The starting design was an antibody Fv set against a DUF306 domain-containing protein from an unclassified Devosia, with both variable domains meeting the target.

Target sequence: MSLRSLPLVCLLAIATASPAFAGGSLLYGNWALEELRDGVVTPGVRTTLQVEPDGRASGSGGCNSFGGGVTINDNALQFTDIAWTEMACEPATMAQEASFFAVLAATVKFHAEPGVLVLIDSAGSKLATLRAL

Starting design: VH: DVQLQESGPSLVKPSQTLSLTCSVTGDSISRKYWSWIRKFPGNRLEYMGYVDYDGDTFYNPSLKSRISITRDTSKNQYYLDLNSVTTEDTATYYCANHNFYYWGQGTLVTVSA VL: DIVLTQSPATLSVTPGNSVSLSCRASQSGLLAIHWYQQKSHESPRLLIKYNAFLMSGIPSRFSGSGSGTDFTLSINSVETEDFGMYFCQQMDGYLFTFGGGTKLEIK

Here is the predicted structure of the unmutated complex.
């Protein structure tokens, strides 16, 4: 007798099995850019992404709105046919926007948890972290 | 559609100021960035700088002591002044909009004694 | 400063064959490479933005790819209208930097 002697390793292994859930349902919603691997997120510059269950993607790069499609298969994610407006804004805003649009182009996978979306490149490295709106 | 056109002298003597005008149609220069780029003999492109919608400027550090980019919103024109030119400033000069989708035809400026 | 190195400097090709043009960045972490074509006596023409997004009106035989420090412009089945100079470009803060160019010429 003694449930206190249950193997802690088994419980920890179950708790760390989060990669088994890469479901598209957590992907869908409205997201704000929080962090870029290869760029600066400037205070006051708001970059957003909306992903819809019907395969549409839209948002703002910081200055320009954008729209297009997204292909989703399990944890695979590819943005397609992205088009954007051609407005000009502050240089720091334009730099963040350019970095974000490059993130969209390089994305091949995602990881989603409640409130957090991570976009991932072909090497398995984080490109960006977004937070739920 | 947006159109840009460079105008100015094709020959400038060493130590003088190179002055060019970019005339813009189809868009207002008061709401966007407007750039100057040059192409040297041998096909090397160099970004020179911009003037933005507030009249603020950015200059390539290699040119910062010699370059001035200004605008006249009433004429929808912006200007390049490059001081103290040498033969190394011989190039084709282009104006372009902020996203480089629209370029002027370019104007060759030769710096020669 | 980030230096963009394009290779080869000149690429000779027979129309109908496919080519790849290289752009290598001196520092890793670049995500936004743009590609331009410039034909003789013309101004530069934007082909691809943000590594891979083809501009409207550009033929689908053009494509872009790459990551890290190595970026590629590919032309599948080169046509005679494709000969000319090709430049890569990136933005580092407020400074735009161009590669040295690749000349695509008829073999």
């Amino acid at each position: 007798m003694s449930l206190r002697s249950l193997p802690l390793v088994c419980l920890l292994a179950i708790a760390t099995a989060s990669p088994a859930f890469a479901g598209g349902s957590l992907l869908y919603g409205n997201w704000a850019l929080e962090e870029l691997r290869d760029g600066v997120v400037t205070p006051g510059v708001r970059t957003t992404l909306q992903v819809e269950p019907d395969g549409r993607a839209s948002g703002s790069g910081g200055c320009n709105s954008f729209g297009g499609g997204v292909t989703i298969n399990d944890n695979a994610l590819q943005f397609t046919d992205i088009a954007w407006t051609e407005m000009a804004c502050e240089p720091a805003t334009m730099a963040q926007e350019a970095s974000f649009f490059a993130v969209l182009a390089a994305t091949v996978k995602f990881h989603a948890e409640p409130g957090v979306l991570v976009l991932i490149d072909s090497a398995g490295s984080k490109l960006a972290t977004l937070r739920a709106l | 559609d947006v159109q840009l056109q460079e105008s100015g002298p094709s020959l400038v003597k060493p130590s003088q100021t190179l002055s060019l005008t970019c005339s813009v149609t189809g868009d207002s220069i008061s709401r966007k960035y407007w750039s100057w780029i040059r192409k040297f003999p041998g096909n090397r492109l160099e970004y020179m700088g911009y003037v933005d919608y507030d009249g603020d400027t950015f200059y390539n550090p290699s040119l910062k002591s010699r370059i001035s980019i200004t605008r006249d919103t009433s004429k929808n024109q912006y200007y390049l002044d490059l001081n103290s030119v040498t033969t190394e400033d011989t190039a084709t000069y282009y104006c372009a909009n902020h996203n480089f989708y629209y370029w002027g035809q370019g104007t060759l400026v030769t710096v020669s004694a | 400063d980030i230096v963009l190195t394009q290779s080869p400097a000149t690429l000779s090709v027979t129309p109908g064959n496919s080519v790849s043009l290289s752009c290598r960045a001196s520092q890793s972490g670049l995500l936004a490479i743009h590609w331009y074509q410039q034909k003789s006596h013309e101004s530069p023409r934007l082909l691809i933005k943000y590594n891979a997004f083809l501009m409207s009106g550009i033929p689908s035989r053009f494509s872009g790819s790459g990551s890290g420090t190595d970026f590629t412009l590919s032309i599948n089945s080169v046509e005679t209208e494709d000969f000319g100079m090709y430049f890569c470009q990136q933005m580092d803060g407020y400074l735009f930097t161009f590669g040295g160019g690749t000349k695509l010429e008829i073999k």

Numbering is sequential along each chain, and residues without a VH or VL label belong to the target. VH faced a loop, where VH Tyr33 and VH His98 hydrogen-bonded to the backbone, VH Tyr53 to Glu90 and VH Asn99 to Glu86. VL covered a hydrophobic patch, with VL Tyr50 against Trp84, Ala98 and Phe101, and VL Phe53 against Ile82, Trp84, Leu104 and Ala105. All structures and effects were computed, and none was confirmed by experiment.

The first round evaluated VL Gly29Asp with VL Tyr94Phe, and the result was predicted to be a far looser binder than the starting baseline. VL Gly29 had grazed Asp38, and VL Tyr94 had rested on Pro91. No reliable pose emerged, so repulsion between the aspartates remained only a conjecture.

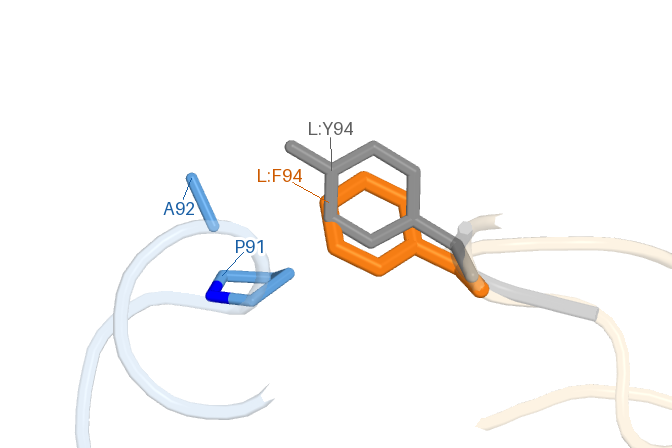
VL Tyr94Phe, laid onto the earlier pose near Pro91 and Ala92, with the old side chain gray, the new one orange and target residues blue. In every panel, a dashed line is a polar contact in that particular model; the description keeps to bonds found in a majority of the models.

Bearing VL Tyr50Phe alone, the round 2 binder was predicted to bind much less strongly. This CDR-L2 tyrosine had lain against Trp84, Ala98 and Phe101, and without its hydroxyl the complex could not be modelled with confidence. Those packing contacts did not explain so large an effect.

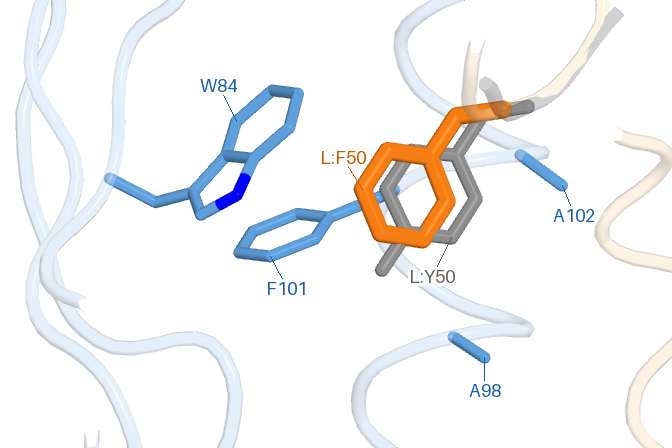
VL Tyr50Phe beside Trp84, Ala98, Phe101 and Ala102.

As a result of VH Tyr53Lys and VH Asp56Glu in round 3, predicted affinity increased. In CDR-H2, the tyrosine had packed on Cys89 and Glu90 and hydrogen-bonded to the latter, whereas the lysine only brushed Glu90. Neither residue at VH 56 made steady contact, and VH Lys32 and VH Tyr50 lost their packing. Attraction between lysine and glutamate may have helped, but the contacts offered no clear explanation. Both substitutions entered the baseline.

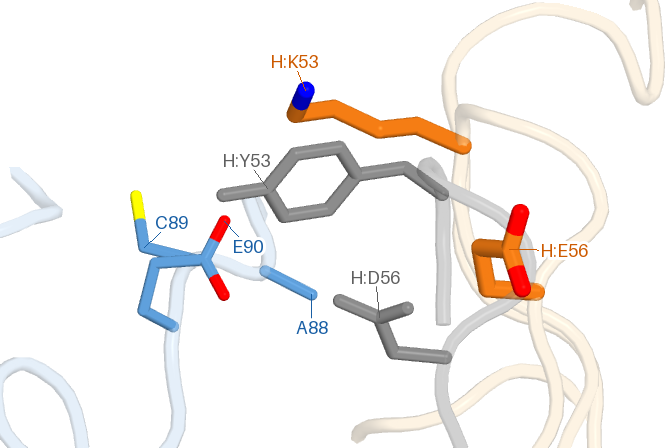
VH Tyr53Lys and VH Asp56Glu, shown with Ala88, Cys89 and Glu90.

In round 4, the variant combining VH Tyr50Trp, VH Tyr102Phe and VL Phe53Leu had a far looser modelled grip. The two tyrosines had scarcely reached Pro91 and Glu86, respectively, while VL Phe53 had covered much of the hydrophobic patch. Leucine might cover it less well, but no dependable pose was available to check this.

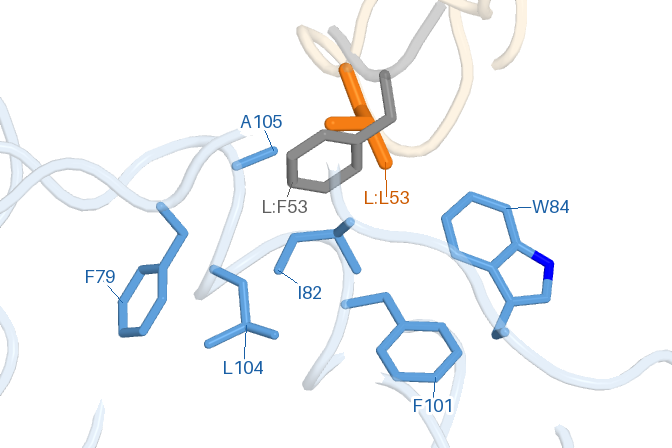
VL Phe53Leu amid Phe79, Ile82, Trp84, Phe101, Leu104 and Ala105.

With VH Tyr33Trp, VL Gly29Tyr and VL Tyr94Ile in place, the round 5 binder underperformed the baseline in prediction. The CDR-H1 tryptophan kept the packing on Ala88 and Cys89, but its backbone hydrogen bond went to Ala88 instead of Cys89. VL 29 still grazed Asp38 and VL 94 still met Pro91, leaving no obvious cause.

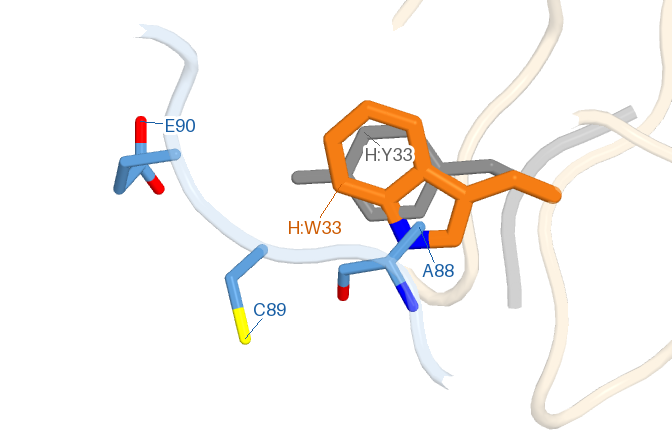
VH Tyr33Trp beside Ala88, Cys89 and Glu90.

Round 6 tested VH Tyr101His, VL Leu30Gly and VL Phe53Leu, giving a much weaker predicted binder. VH Tyr101 had leaned on Glu86, and VL Leu30 on Leu36, Ser99 and Val103. Shrinking both VL side chains plausibly removed useful hydrophobic surface, although the variant could not be placed reliably.

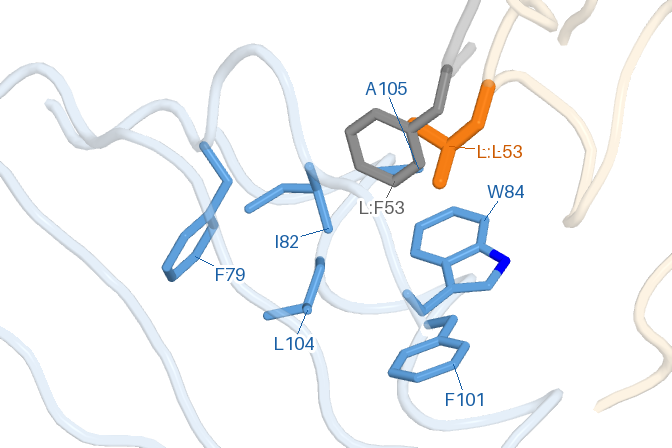
VL Phe53Leu with Phe79, Ile82, Trp84, Phe101, Leu104 and Ala105.

Carrying VH Lys53Tyr, VH Tyr101Arg and VL Leu31Gly, the round 7 binder was expected to bind far more strongly. The restored VH Tyr53 made no steady contact, and VH Arg101 gave up the tyrosine's packing on Glu86. In CDR-L1, the leucine had just reached Ala102, whereas the glycine lay lightly against Ala95, Ala98 and Ser99. VL Tyr50 gained Ala102, VL Phe53 gained Phe101, and VH His98 formed a hydrogen bond to the Glu86 backbone. Removing the leucine may have let VL settle closer to the helix, though no substitution was isolated. All three were carried forward.

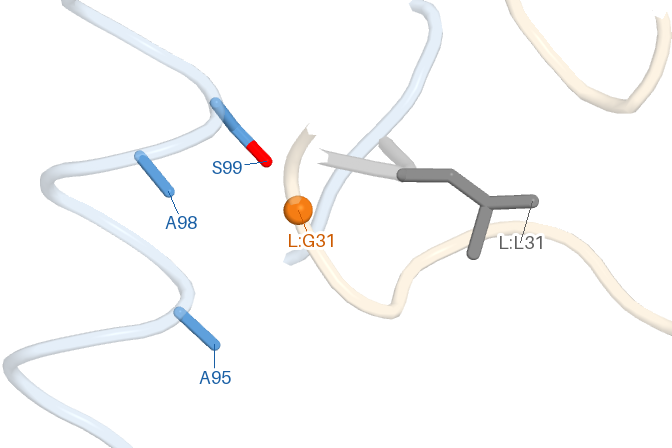
VL Leu31Gly near Ala95, Ala98 and Ser99, with the old binder laid onto the new pose.

Following VL Tyr50Leu, VL Gly93Gln and VL Tyr94Thr in round 8, computed affinity fell sharply. The variant lacked the ring that had spanned Trp84, Ala98, Phe101 and Ala102, and both CDR-L3 neighbours of Pro91 were altered. Lost aromatic packing was a possible cause, but there was no trustworthy pose.

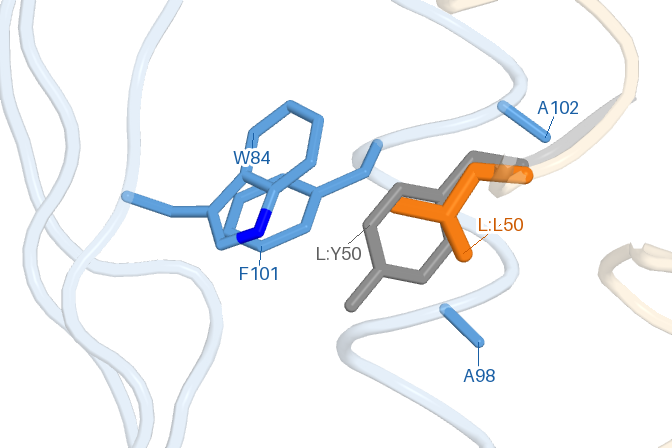
VL Tyr50Leu, laid onto the earlier pose beside Trp84, Ala98, Phe101 and Ala102.

The VL Phe53His variant of round 9 had a much looser predicted grip. Histidine kept Trp84 and Ala105 and hydrogen-bonded to the Phe101 backbone, but no longer packed on Ile82, Phe101 or Leu104. The framework residue VL Lys49 also lost Trp84. A hydrogen bond apparently could not repay the hydrophobic contact surrendered by this smaller, more polar ring.

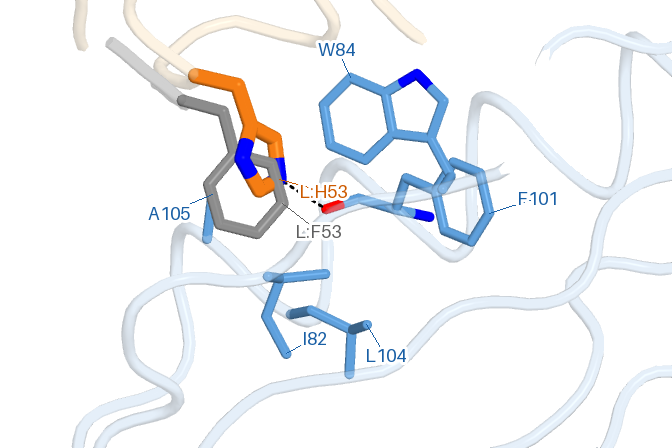
VL Phe53His among Ile82, Trp84, Phe101, Leu104 and Ala105.

With VH Asn99Ser, VL Tyr50Phe and VL Tyr94Glu in round 10, the binder was predicted to fall short of the baseline. The serine kept the hydrogen bond to Glu86 and added packing, and both VL positions retained their partners. VH His98, however, lost its bond to the Glu86 backbone, which may have contributed. The preserved packing of VL Phe50 showed that the hydroxyl was not always needed for a pose.

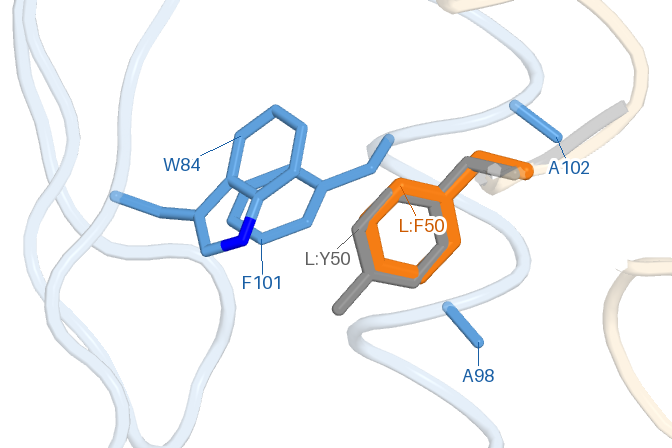
VL Tyr50Phe against Trp84, Ala98, Phe101 and Ala102.

Under evaluation in round 11 were VH Asn99Asp and VL Tyr94Asn, which yielded a far looser binder in the model. In CDR-H3, a hydrogen bond to Glu86 gave way to a negative charge close to that glutamate, a likely source of repulsion. VL Asn94 still packed on Pro91, while VL Ala32 lost Ala98.

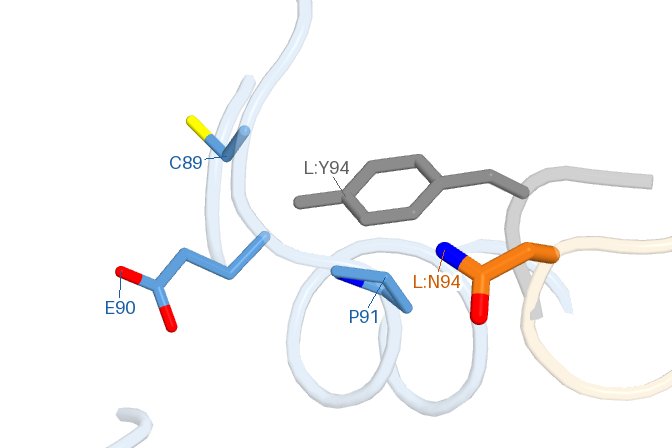
VL Tyr94Asn near Cys89, Glu90 and Pro91.

Bearing VH Lys32Glu, VH Tyr33Ser and VL Gly93Val, the round 12 binder was computed to bind far less strongly. The light contacts of VH 32 with Glu86 and VL 93 with Pro91 disappeared, and the serine only skimmed Ala88, where the tyrosine had packed. VH Tyr53 gained Met87, but VL Phe53 lost Phe101. The charge reversal near an acidic loop may have counted against the variant.

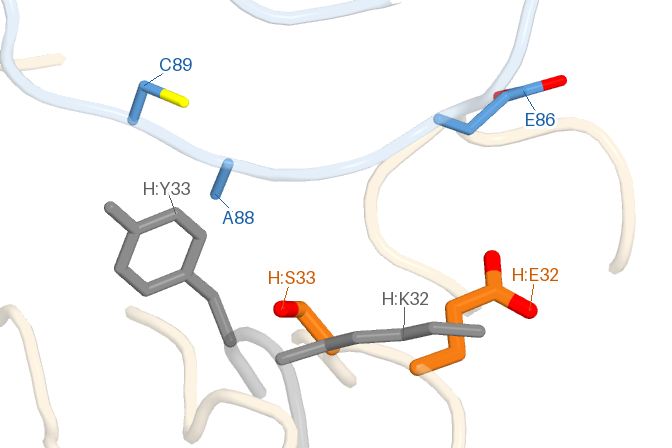
VH Tyr33Ser and VH Lys32Glu, shown with Glu86, Ala88 and Cys89.

As a result of VH Tyr33Phe and VL Gly29Tyr in round 13, expected affinity dropped steeply. The phenylalanine still packed on Ala88. VL Gly29 had skimmed Asp38, Gly39 and Val40, whereas the tyrosine reached only Asp38, and VL Phe53 lost Phe101. Added bulk in CDR-L1 may have disturbed the seating of VL.

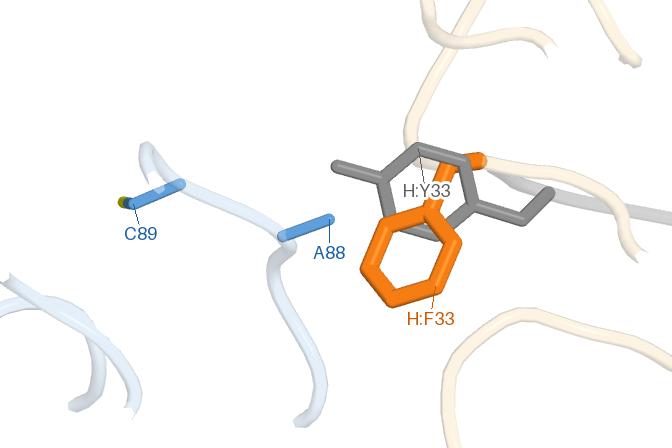
VH Tyr33Phe beside Ala88 and Cys89.

In round 14, the modelled grip of the VL Gly29Leu and VL Phe53Gly variant was far looser than before, and its pose was unresolved. It added bulk near Asp38 and removed the whole ring from the patch around Ile82, Trp84 and Leu104. Either change could have been responsible.

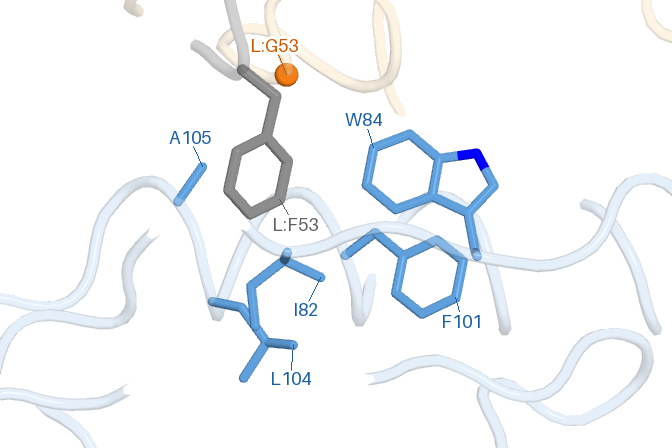
VL Phe53Gly with Ile82, Trp84, Phe101, Leu104 and Ala105.

With only VL Gly29Pro in place, the round 15 binder was predicted to trail the baseline. Proline grazed Asp38 but not Gly39 or Val40, and VL Ser67 lost a hydrogen bond to Arg37. VH Arg101 gained packing on Glu86 and the VL Leu30 backbone bonded to Ser99, seemingly without compensating. This suggested that glycine's small size or flexibility suited the position.

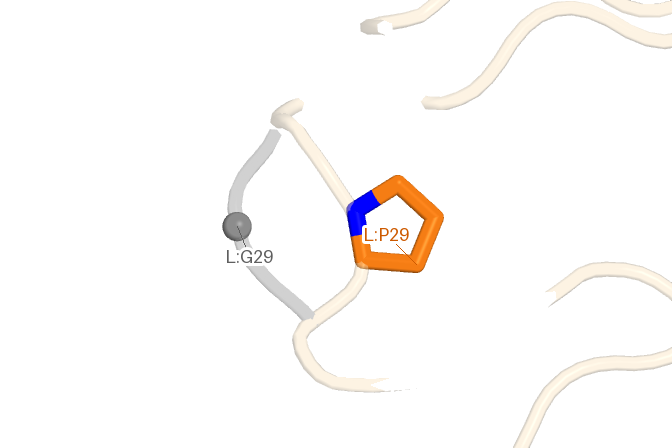
VL Gly29Pro, with the old binder laid onto the new pose and no target residue near enough to draw.

Round 16 examined VH Tyr33Trp by itself, and the product was a looser predicted binder. Tryptophan kept Ala88 and reached Met94, but VL Met91 lost Met94 and VL Lys49 lost Trp84. The larger ring seemed to gain its contact at the expense of VL.

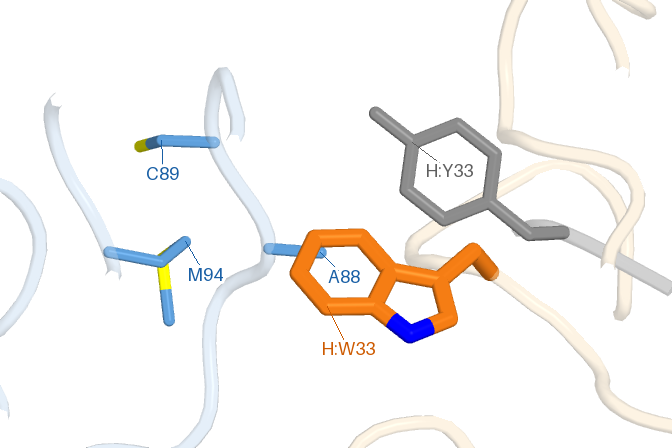
VH Tyr33Trp near Ala88, Cys89 and Met94.

Bearing VH Tyr33Val, the round 17 binder was predicted to bind far more strongly. Valine only brushed Glu86 and Ala88, yet VH Tyr53 now packed on Met87 and hydrogen-bonded to the Ala88 backbone, and VH Asn97 bonded to Glu86. In exchange, VH His98 lost its bond to the Glu86 backbone, VL Phe53 lost Phe101 and VL Ser67 lost Arg37. A compact side chain probably let its neighbours engage the loop. Small size did not guarantee a gain, since the serine variant had fared badly, albeit with other substitutions. The valine was retained.

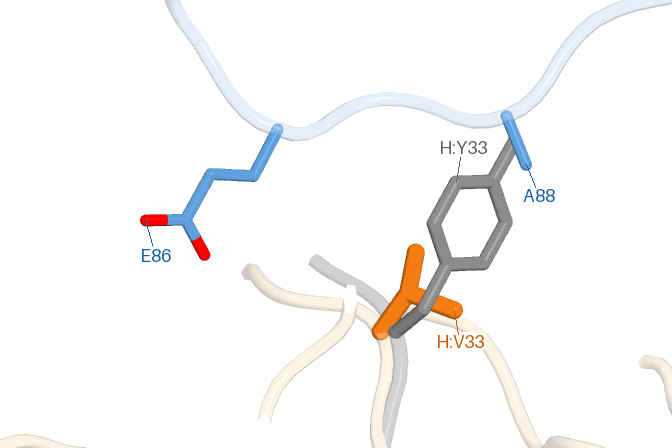
VH Tyr33Val near Glu86 and Ala88, with the old binder laid onto the new pose.

This variant was the best overall, with a confidently modelled interface and far stronger predicted binding than the start. It carried VH Tyr33Val, VH Asp56Glu, VH Tyr101Arg and VL Leu31Gly.

Final design: VH: DVQLQESGPSLVKPSQTLSLTCSVTGDSISRKVWSWIRKFPGNRLEYMGYVDYDGETFYNPSLKSRISITRDTSKNQYYLDLNSVTTEDTATYYCANHNFRYWGQGTLVTVSA VL: DIVLTQSPATLSVTPGNSVSLSCRASQSGLGAIHWYQQKSHESPRLLIKYNAFLMSGIPSRFSGSGSGTDFTLSINSVETEDFGMYFCQQMDGYLFTFGGGTKLEIK

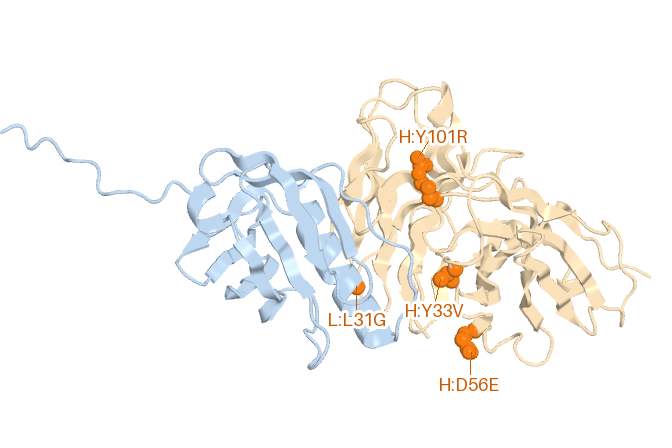
The whole final complex, with the target pale blue, the binder pale orange and side chains that differ from the start as orange spheres.

Taken together, the predictions favored aromatic cover for the target's hydrophobic patch: tyrosine at VL 50 over Trp84, Ala98, Phe101 and Ala102, and phenylalanine at VL 53 over Ile82, Trp84, Leu104 and Ala105. On the loop, they favored neutral hydrogen-bond donors, with VH Asn97 and VH Asn99 at Glu86 and VH Tyr53 at the Ala88 backbone. Compact residues suited the neighbouring positions, namely valine at VH 33, glycine at VL 29 and, less certainly, glycine at VL 31. Tyrosine at VL 94, against Glu90 and Pro91, was never bettered, though never varied alone. The predictions argued against smaller or more polar residues at VL 53, removal of the VL Tyr50 hydroxyl, tryptophan at VH 33 and, on the evidence of combined substitutions, bulk at VL 29 or negative charge beside Glu86.